Substitutions in a nanobody against a DUF4440 domain-containing protein

The target is a DUF4440 domain-containing protein from Alphaproteobacteria.

Target sequence: MTSVQTPEDMSPALAAAFNARDLDAMAALYEDEAVLIDEAGAKHQGIAAIKSALKDMLESGGVMTSSARLAVIVGDIALSGADWWLDPGDGGETLEGRSLEVLRRQSDGSWRYLIDCPSGFDKG

Starting nanobody, numbered sequentially rather than by an antibody scheme: QVQLVESGGGLVQAGGSLRLSCAASGSISDAEEAGWYRQAPGKQRELVAAILRSGIIFYADSVKGRFTLSRDNAKNTVYLQMNSLKPEDTAVYYCNVLLGRLYWGQGTQVTVSS

Folding the sequences together gives this model.
């Protein structure tokens, strides 16, 4: 199970788990009571709802890459963000976006998502 | 531009081992990610193992404990040691590197016979 020790590794770790098609590894990056805000602005609260949304993402396929762009740490909270790209692999257009997320440091020193917004605030 | 060339694939019996190499034409010491994917016929290309900028190595669940990823920055080479191979590991294996942009090799075939 992947353990993220610095906020900058979170988005790349999620991308790696996505690319490995490993739903459990993706879900493990979230707190049980986290919120995922999808591209339509819908909230998925709690790990059960988040896993369902992540499963739907996995079924779309493709190869995701992610580059961390922002990490601001105050105590046990981080504001983090990354540029990401999704290549569908079928010759289709590469999708891209800029995420924004709030992370929380766990008692073992690892970080997990508290709030994850893959499309940030630039979704129209 | 970085070119990636994979080698070390081939035919092996189940339980056997192979070592894949991925030689890069330039420095990969600053790569944001380097690793290996595989694709079997009719399936999605999937990550096998990747080393992140921080040095953390991610392994797909299906290969944990059997495959070992390593990187030699002096040789600009990424290695995948594959032990205890299973027929399910049969695929084309692709090296990749994220260095400002995503680079792929052309792939090397690994075939594991029962």
């Amino acid at each position: 199970m992947t353990s993220v020790q610095t906020p900058e590794d979170m988005s790349p770790a999620l991308a790696a788990a996505f690319n490995a098609r490993d739903l459990d590894a993706m879900a493990a990056l979230y707190e049980d009571e986290a919120v995922l805000i999808d591209e339509a602005g819908a909230k998925h609260q709690g790990i059960a709802a988040i896993k369902s949304a992540l499963k739907d993402m996995l079924e779309s396929g493709g190869v995701m890459t992610s580059s961390a762009r922002l990490a601001v740490i105050v105590g046990d909270i981080a504001l983090s963000g990354a540029d990401w790209w999704l290549d569908p692999g079928d010759g289709g257009e590469t999708l891209e976006g800029r995420s924004l997320e709030v992370l929380r440091r766990q008692s073992d020193g690892s970080w997990r998502y508290l709030i994850d917004c893959p499309s940030g605030f630039d979704k129209g | 531009q970085v070119q990636l060339v994979e080698s070390g694939g081939g035919l092996v019996q189940a339980g056997g081992s192979l070592r894949l190499s991925c030689a890069a034409s330039g420095s990969i010491s600053d790569a944001e990610e380097a690793g290996w994917y595989r694709q079997a016929p009719g399936k999605q290309r999937e990550l096998v193992a990747a080393i992140l900028r921080s040095g953390i190595i991610f392994y797909a669940d299906s290969v944990k404990g059997r495959f070992t990823l390593s990187r030699d920055n002096a040789k600009n080479t990424v290695y995948l040691q594959m032990n205890s191979l299973k027929p399910e590991d049969t695929a084309v294996y692709y090296c990749n590197v994220l260095l400002g942009r995503l680079y792929w090799g052309q792939g090397t075939q690994v075939t594991v016979s029962s």

All structures and binding effects described here are computed, not measured.

Trial 1 makes the substitution p.Phe58Val in the binder's CDR2, where Phe58 lies against target Ala16, Ala17, Ala20 and Ala25. The variant is predicted to bind far worse, and the starting sequence remains the working design. No reliable bound arrangement emerges. Alanines offer a shallow nonpolar surface, which a broad ring can probably cover much better than a short valine.

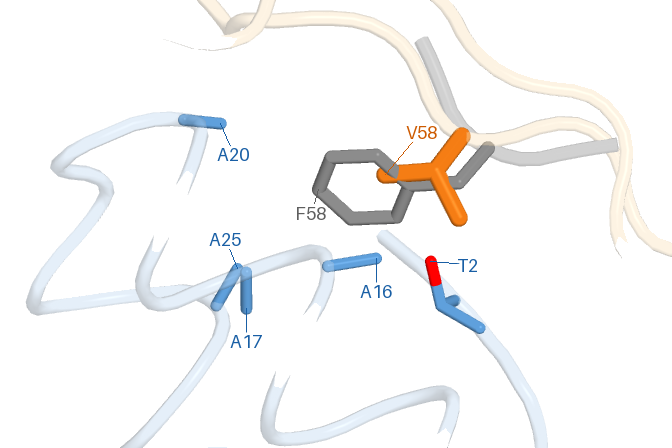
Close-up of p.Phe58Val, with the old side chain in gray, the new one in orange and target residues, including Ala16, Ala17, Ala20 and Ala25, in blue. Here and below, any dashes link polar atoms that lie close in one sampled model; only those that persist from model to model count as bonds in the text.

Trial 2 tests p.Glu32Leu + p.Leu102Thr. In CDR1, Glu32 hydrogen-bonds to target Ser67, while Leu102 in CDR3 rests on target Thr65. The pair is computed to be strongly unfavorable and is dropped. The variant cannot be placed on the target with confidence. Leucine's side chain cannot form the hydrogen bond, and threonine offers less nonpolar surface than leucine, so either change could be responsible.

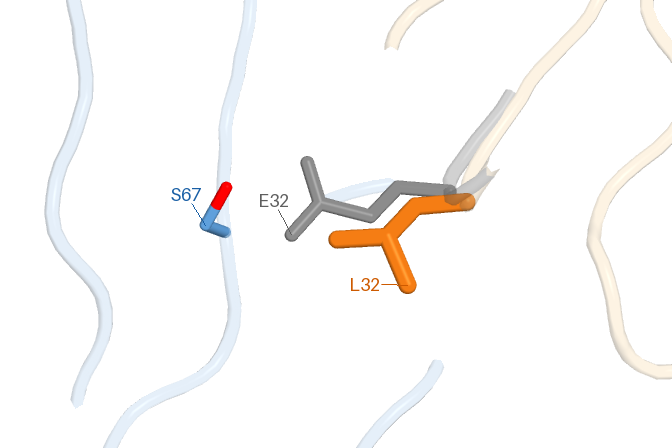
The p.Glu32Leu substitution beside target Ser67, with the variant overlaid on the working design's pose.

Trial 3 changes CDR2 with p.Leu52Asp + p.Ser54Gly. Leu52 touches target Pro12, and Ser54 hydrogen-bonds to target Asp9. This variant comes out far behind in the prediction and is set aside. Its position on the target is uncertain. Aspartate would bring a negative charge near both a nonpolar proline and the acidic Asp9, while glycine removes a bonding hydroxyl; both are plausible costs.

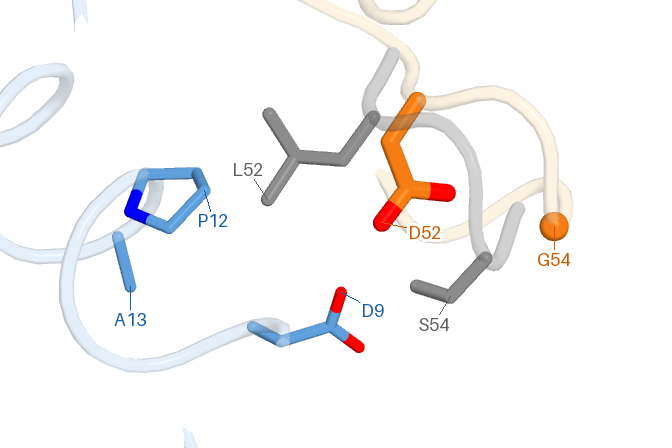
The p.Leu52Asp + p.Ser54Gly variant superimposed on the working design's pose, near target Asp9, Pro12 and Ala13.

In trial 4, p.Leu52Phe alone replaces the leucine that sits against target Pro12. It is predicted to boost binding and enters the working design. Phe52 keeps Pro12 and also reaches target Ala16, although binder Phe58 loses touch with target Ala25. The larger nonpolar side chain seems to gain by spanning neighboring turns of the target helix.

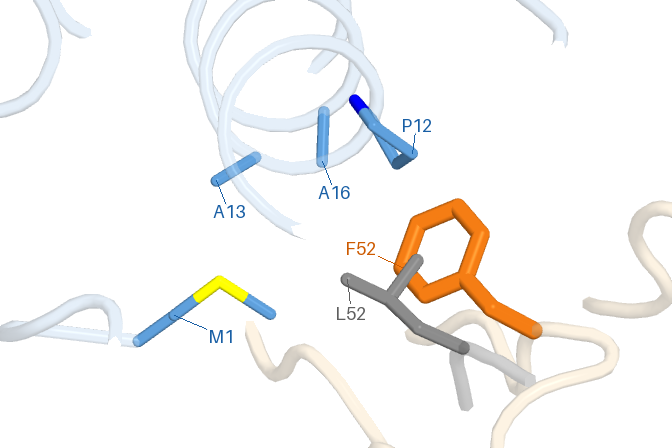
The p.Leu52Phe substitution with target Met1, Pro12, Ala13 and Ala16.

Trial 5 applies p.Ser54Gly + p.Phe58Asn, altering the serine that bonds to target Asp9 and the ring that covers target Ala16, Ala17 and Ala20. Together they are expected to hurt badly, so neither is kept. The prediction gives no dependable complex. A small polar asparagine looks poorly suited to the alanine patch, but its effect cannot be separated from the loss of the serine hydroxyl.

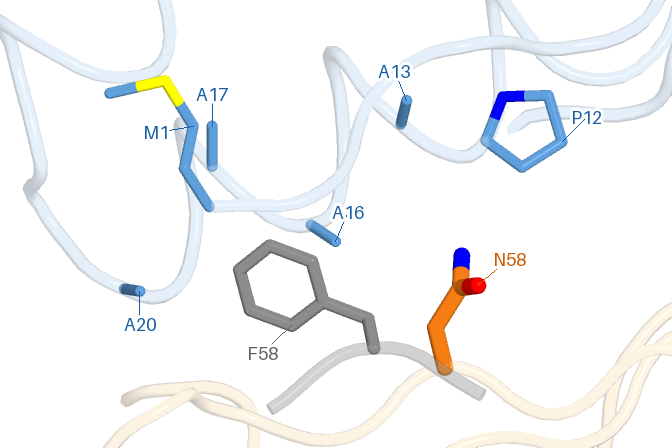
A view of p.Phe58Asn among target residues including Ala16, Ala17 and Ala20.

Trial 6 combines p.Ile56Arg + p.Phe58Met. Ile56, also in CDR2, only grazes target Asp9, whereas Phe58 lies across target Ala16, Ala17 and Ala20. The combination is predicted to diminish binding sharply, leaving the working design unchanged. There is no trustworthy pose in which to look for an arginine salt bridge. Flexible methionine may be a poor replacement for a flat ring, or arginine may be hard to accommodate.

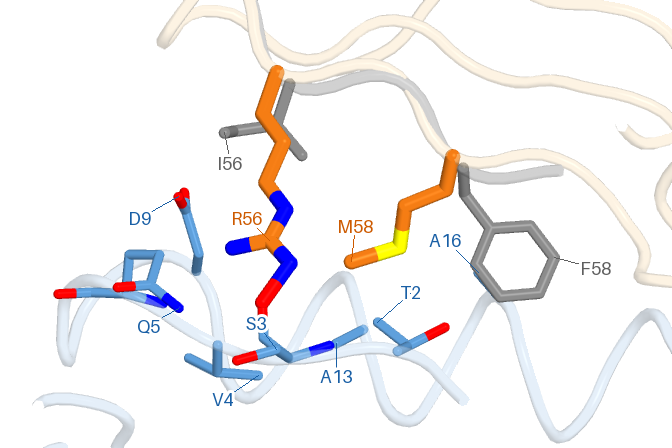
The p.Ile56Arg + p.Phe58Met pair, with target residues including Gln5, Asp9, Ala13 and Ala16.

Trial 7 introduces p.Ile57Tyr + p.Leu98Phe. Ile57 in CDR2 has no persistent contact with the target, and Leu98 in CDR3 leans on target Thr65. The pair comes out ahead in the prediction, and both substitutions are carried forward with Phe52. Phe98 retains Thr65 and adds target Trp85, Tyr57 brushes target Met1, and binder Ile56 settles against target Asp9. Aromatic packing on the target's strands is an attractive explanation, though this trial does not divide the credit.

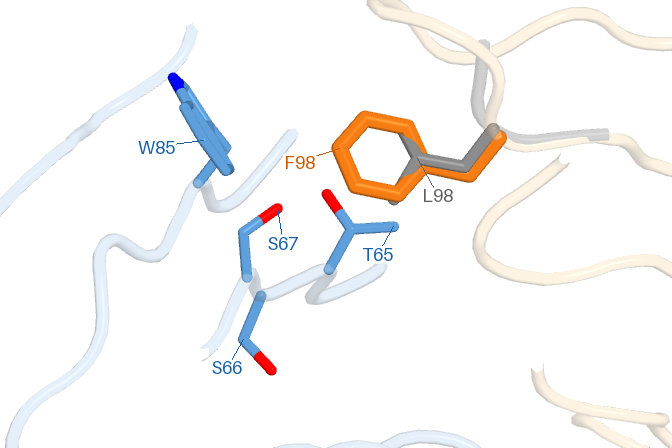
The p.Leu98Phe substitution facing target Thr65, Ser66, Ser67 and Trp85.

Trial 8 is p.Phe58Val + p.Phe98Val. The first ring covers target Ala16, Ala17 and Ala20, and the second meets target Thr65 and Trp85. The variant is predicted to bind much worse and is discarded. Of these partners, Val58 keeps only Ala16 and Val98 only Thr65. Valine is still hydrophobic, so the likely problem is its short reach, at one site or both.

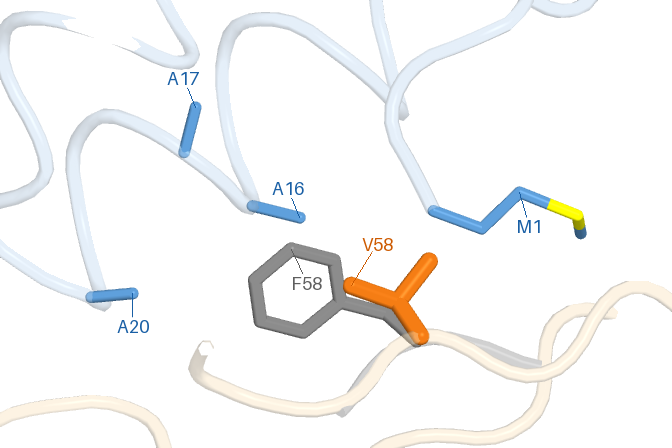
A view of p.Phe58Val with target Met1, Ala16, Ala17 and Ala20.

Trial 9, p.Phe52Tyr, adds a hydroxyl to the ring that now contacts target Met1, Pro12 and Ala16. It comes out about level in the prediction, and Phe52 stays. Tyr52 only skims those residues, and binder Ser54 loses its hydrogen bond to target Asp9. The thinner contacts do not explain why the outcome changes so little.

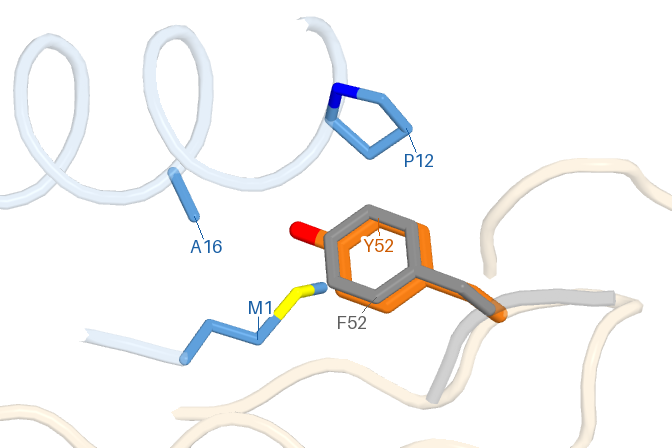
The p.Phe52Tyr substitution next to target Met1, Pro12 and Ala16.

Trial 10 pairs p.Ile56Arg + p.Phe58Tyr. Ile56 currently rests against target Met1 and Asp9, and Phe58 against target Ala16, Ala17 and Ala20. The result is computed to be highly unfavorable, and the working design stands. No convincing placement is found. Tyrosine preserves the ring, but its hydroxyl may be unwelcome on this nonpolar patch. Alternatively, the fault may lie with Arg56, which this variant shares with trial 6.

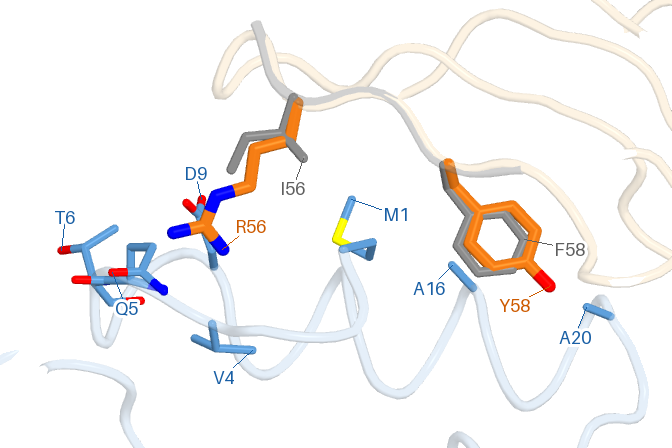
The p.Ile56Arg + p.Phe58Tyr variant laid over the working design's pose, with target residues including Met1, Asp9, Ala16 and Ala20.

Trial 11 makes p.Phe98Tyr at the ring lying on target Thr65 and Trp85. This is expected to hurt greatly, so Phe98 is retained. Tyr98 holds Thr65 but loses Trp85. Elsewhere, binder Glu32, Phe52 and Ser54 lose their respective contacts with target Ser67, Pro12 and Asp9. Such scattered losses suggest that making room for the hydroxyl shifts the binder as a whole.

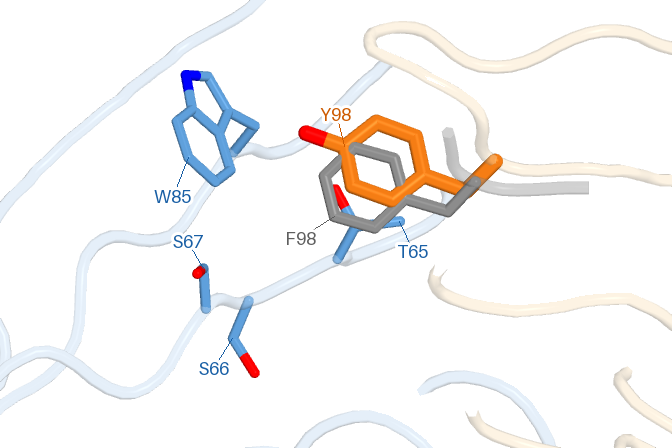
A view of p.Phe98Tyr against target Thr65, Ser66, Ser67 and Trp85.

Trial 12 tests p.Ile56Thr + p.Tyr59Asn in CDR2. Ile56 touches target Met1 and Asp9, while Tyr59 has no regular partner on the target. The pair is computed to be favorable, and both substitutions join the working design. Thr56 hydrogen-bonds to Asp9, Asn59 makes no lasting contact, and binder Phe52 extends its packing to target Asp9 and Ala13. A hydroxyl probably suits the carboxylate better than a hydrocarbon does, but an indirect contribution from Asn59 remains possible.

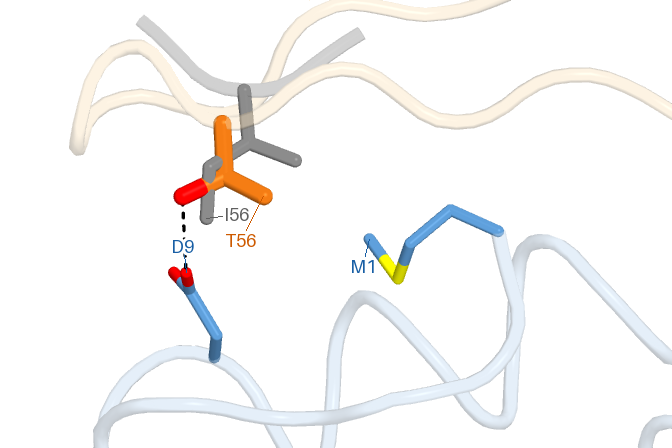
The p.Ile56Thr substitution beside target Met1 and Asp9.

Trial 13 brings p.Glu32Thr + p.Phe58Val to the glutamate that bonds with target Ser67 and the ring over target Ala16, Ala17 and Ala20. The variant falls far behind in the prediction and is not adopted. Thr32 no longer engages the target, Val58 touches target Met1 and Ala16, and binder Phe52 loses target Asp9 and Ala16. Both replacements seem too short for their predecessors' roles. Since Val58 alone was very unfavorable in the trial 1 prediction, the cost of Thr32 is unclear.

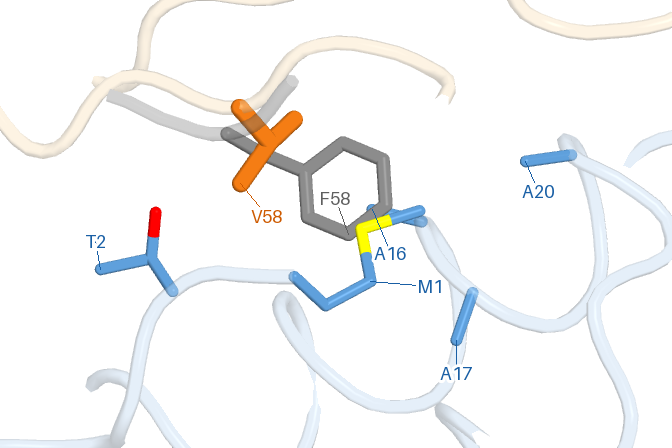
The p.Phe58Val substitution near target Met1, Thr2, Ala16, Ala17 and Ala20.

Trial 14 makes p.Asn59Arg, at a residue with no sustained target contact. It is predicted to diminish binding greatly, and Asn59 remains. Arg59 finds no steady partner either, and the only contact change is added packing between binder Glu32 and target Ser67. The contacts do not account for this result; an effect on charge or loop shape is only conjecture.

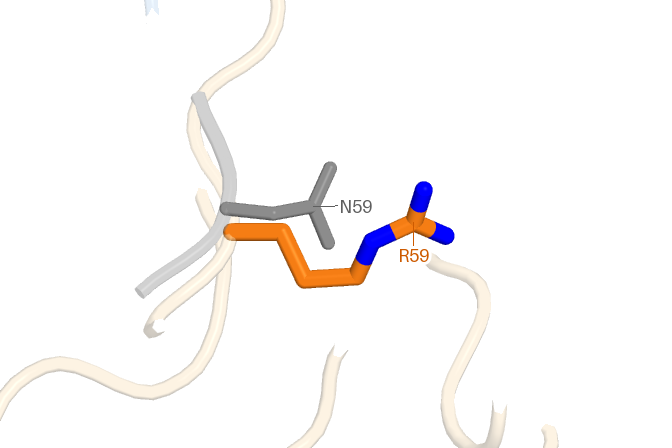
A view of p.Asn59Arg, with no target residue near enough to be drawn.

Trial 15 applies p.Phe52Tyr to the present working design, in which Phe52 contacts target Asp9, Pro12, Ala13 and Ala16. The variant is predicted to bind worse, so phenylalanine is kept. Tyr52 makes only glancing contact with Pro12 and Ala16. Binder Ser54 and Thr56 lose their hydrogen bonds to Asp9, and binder Phe58 loses target Ala17, although framework Gln44 gains a hydrogen bond to the backbone of target Leu58. The same substitution was about neutral in trial 9, perhaps because there was then less of a network around Asp9 to disturb.

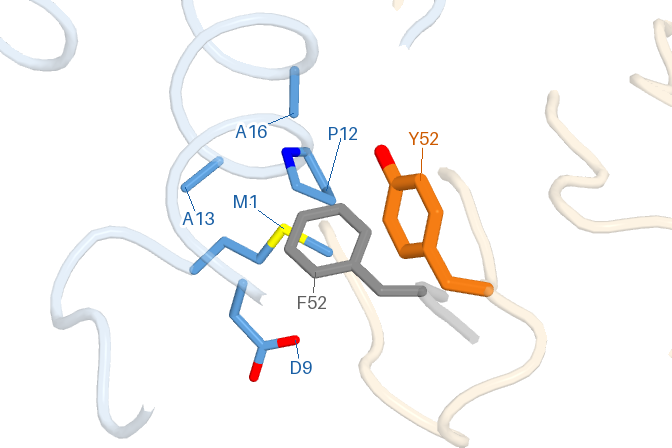
The p.Phe52Tyr substitution with target Met1, Asp9, Pro12, Ala13 and Ala16.

Trial 16 tries p.Leu102Ile in CDR3, where the leucine now sits against target Val63 and Thr65. Predicted binding is essentially unchanged, and Leu102 stays. Ile102 keeps Thr65 but not Val63, while binder Phe98 picks up target Ser66. With side chains so alike in size and chemistry, these small shifts may cancel.

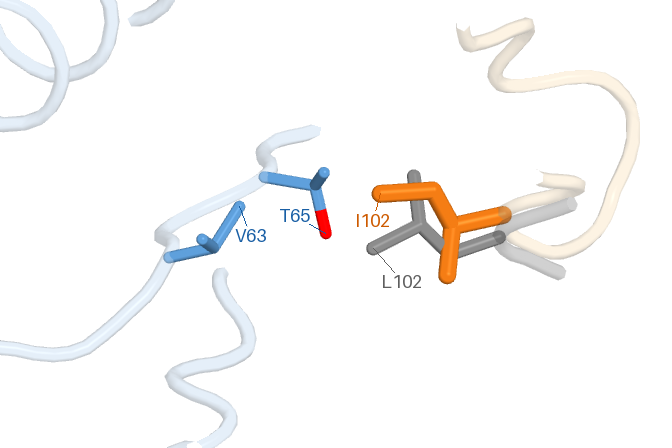
A view of p.Leu102Ile beside target Val63 and Thr65.

The best design overall is the one from trial 12, carrying p.Leu52Phe + p.Ile56Thr + p.Ile57Tyr + p.Tyr59Asn + p.Leu98Phe. It is predicted to bind far better than the starting nanobody, and its interface is modelled with confidence.

Final sequence: QVQLVESGGGLVQAGGSLRLSCAASGSISDAEEAGWYRQAPGKQRELVAAIFRSGTYFNADSVKGRFTLSRDNAKNTVYLQMNSLKPEDTAVYYCNVFLGRLYWGQGTQVTVSS

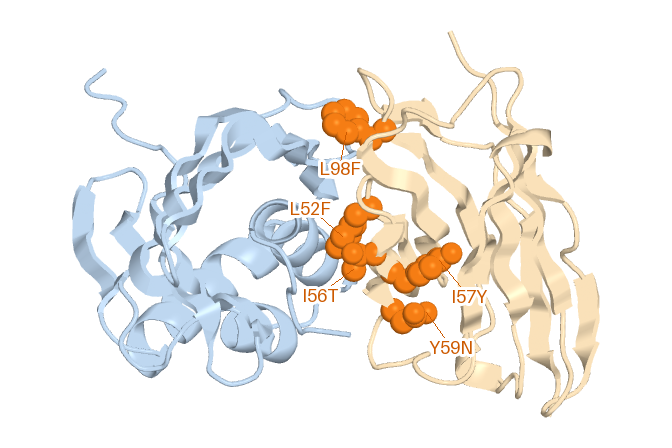
The whole final complex, with the target in pale blue, the binder in pale orange and side chains that differ from the start as orange spheres.

Against this target, the predictions favor broad nonpolar rings on both the helical surface and the strands. Binder Phe52 covers target Asp9, Pro12, Ala13 and Ala16, binder Phe58 continues over target Ala16, Ala17 and Ala20, and binder Phe98 spans target Thr65 and Trp85. Around these rings, the favored design offers the small hydroxyl side chains of Ser54 and Thr56 to target Asp9, and the longer Glu32 to target Ser67. Leucine and isoleucine serve about equally at binder position 102. Binder Tyr57 and Asn59 each arrived with another substitution, so their own benefit is unknown.

The nanobody framework also carries part of the modelled interface. Its Tyr37 and the backbone of its Leu47 hydrogen-bond to target Asn19, its Gln44 and the backbone of its Arg45 bond to target Arg21, and its Trp104 rests on target Val63. Binder Asp61 sits near the like charge of target Asp22. None of these positions was varied, so their preferences are untested.

The predictions argue against valine at binder position 58, tyrosine at 98, arginine at 59 and, in the best design, tyrosine at 52. Aspartate at 52, glycine at 54, arginine at 56, valine at 98, threonine at 102 and the other replacements tried at 32 and 58 are also suspect, though they appear only in pairs. Overall, the predictions favor keeping the phenylalanines at full size and free of hydroxyls, with short hydrogen-bond donors facing target Asp9.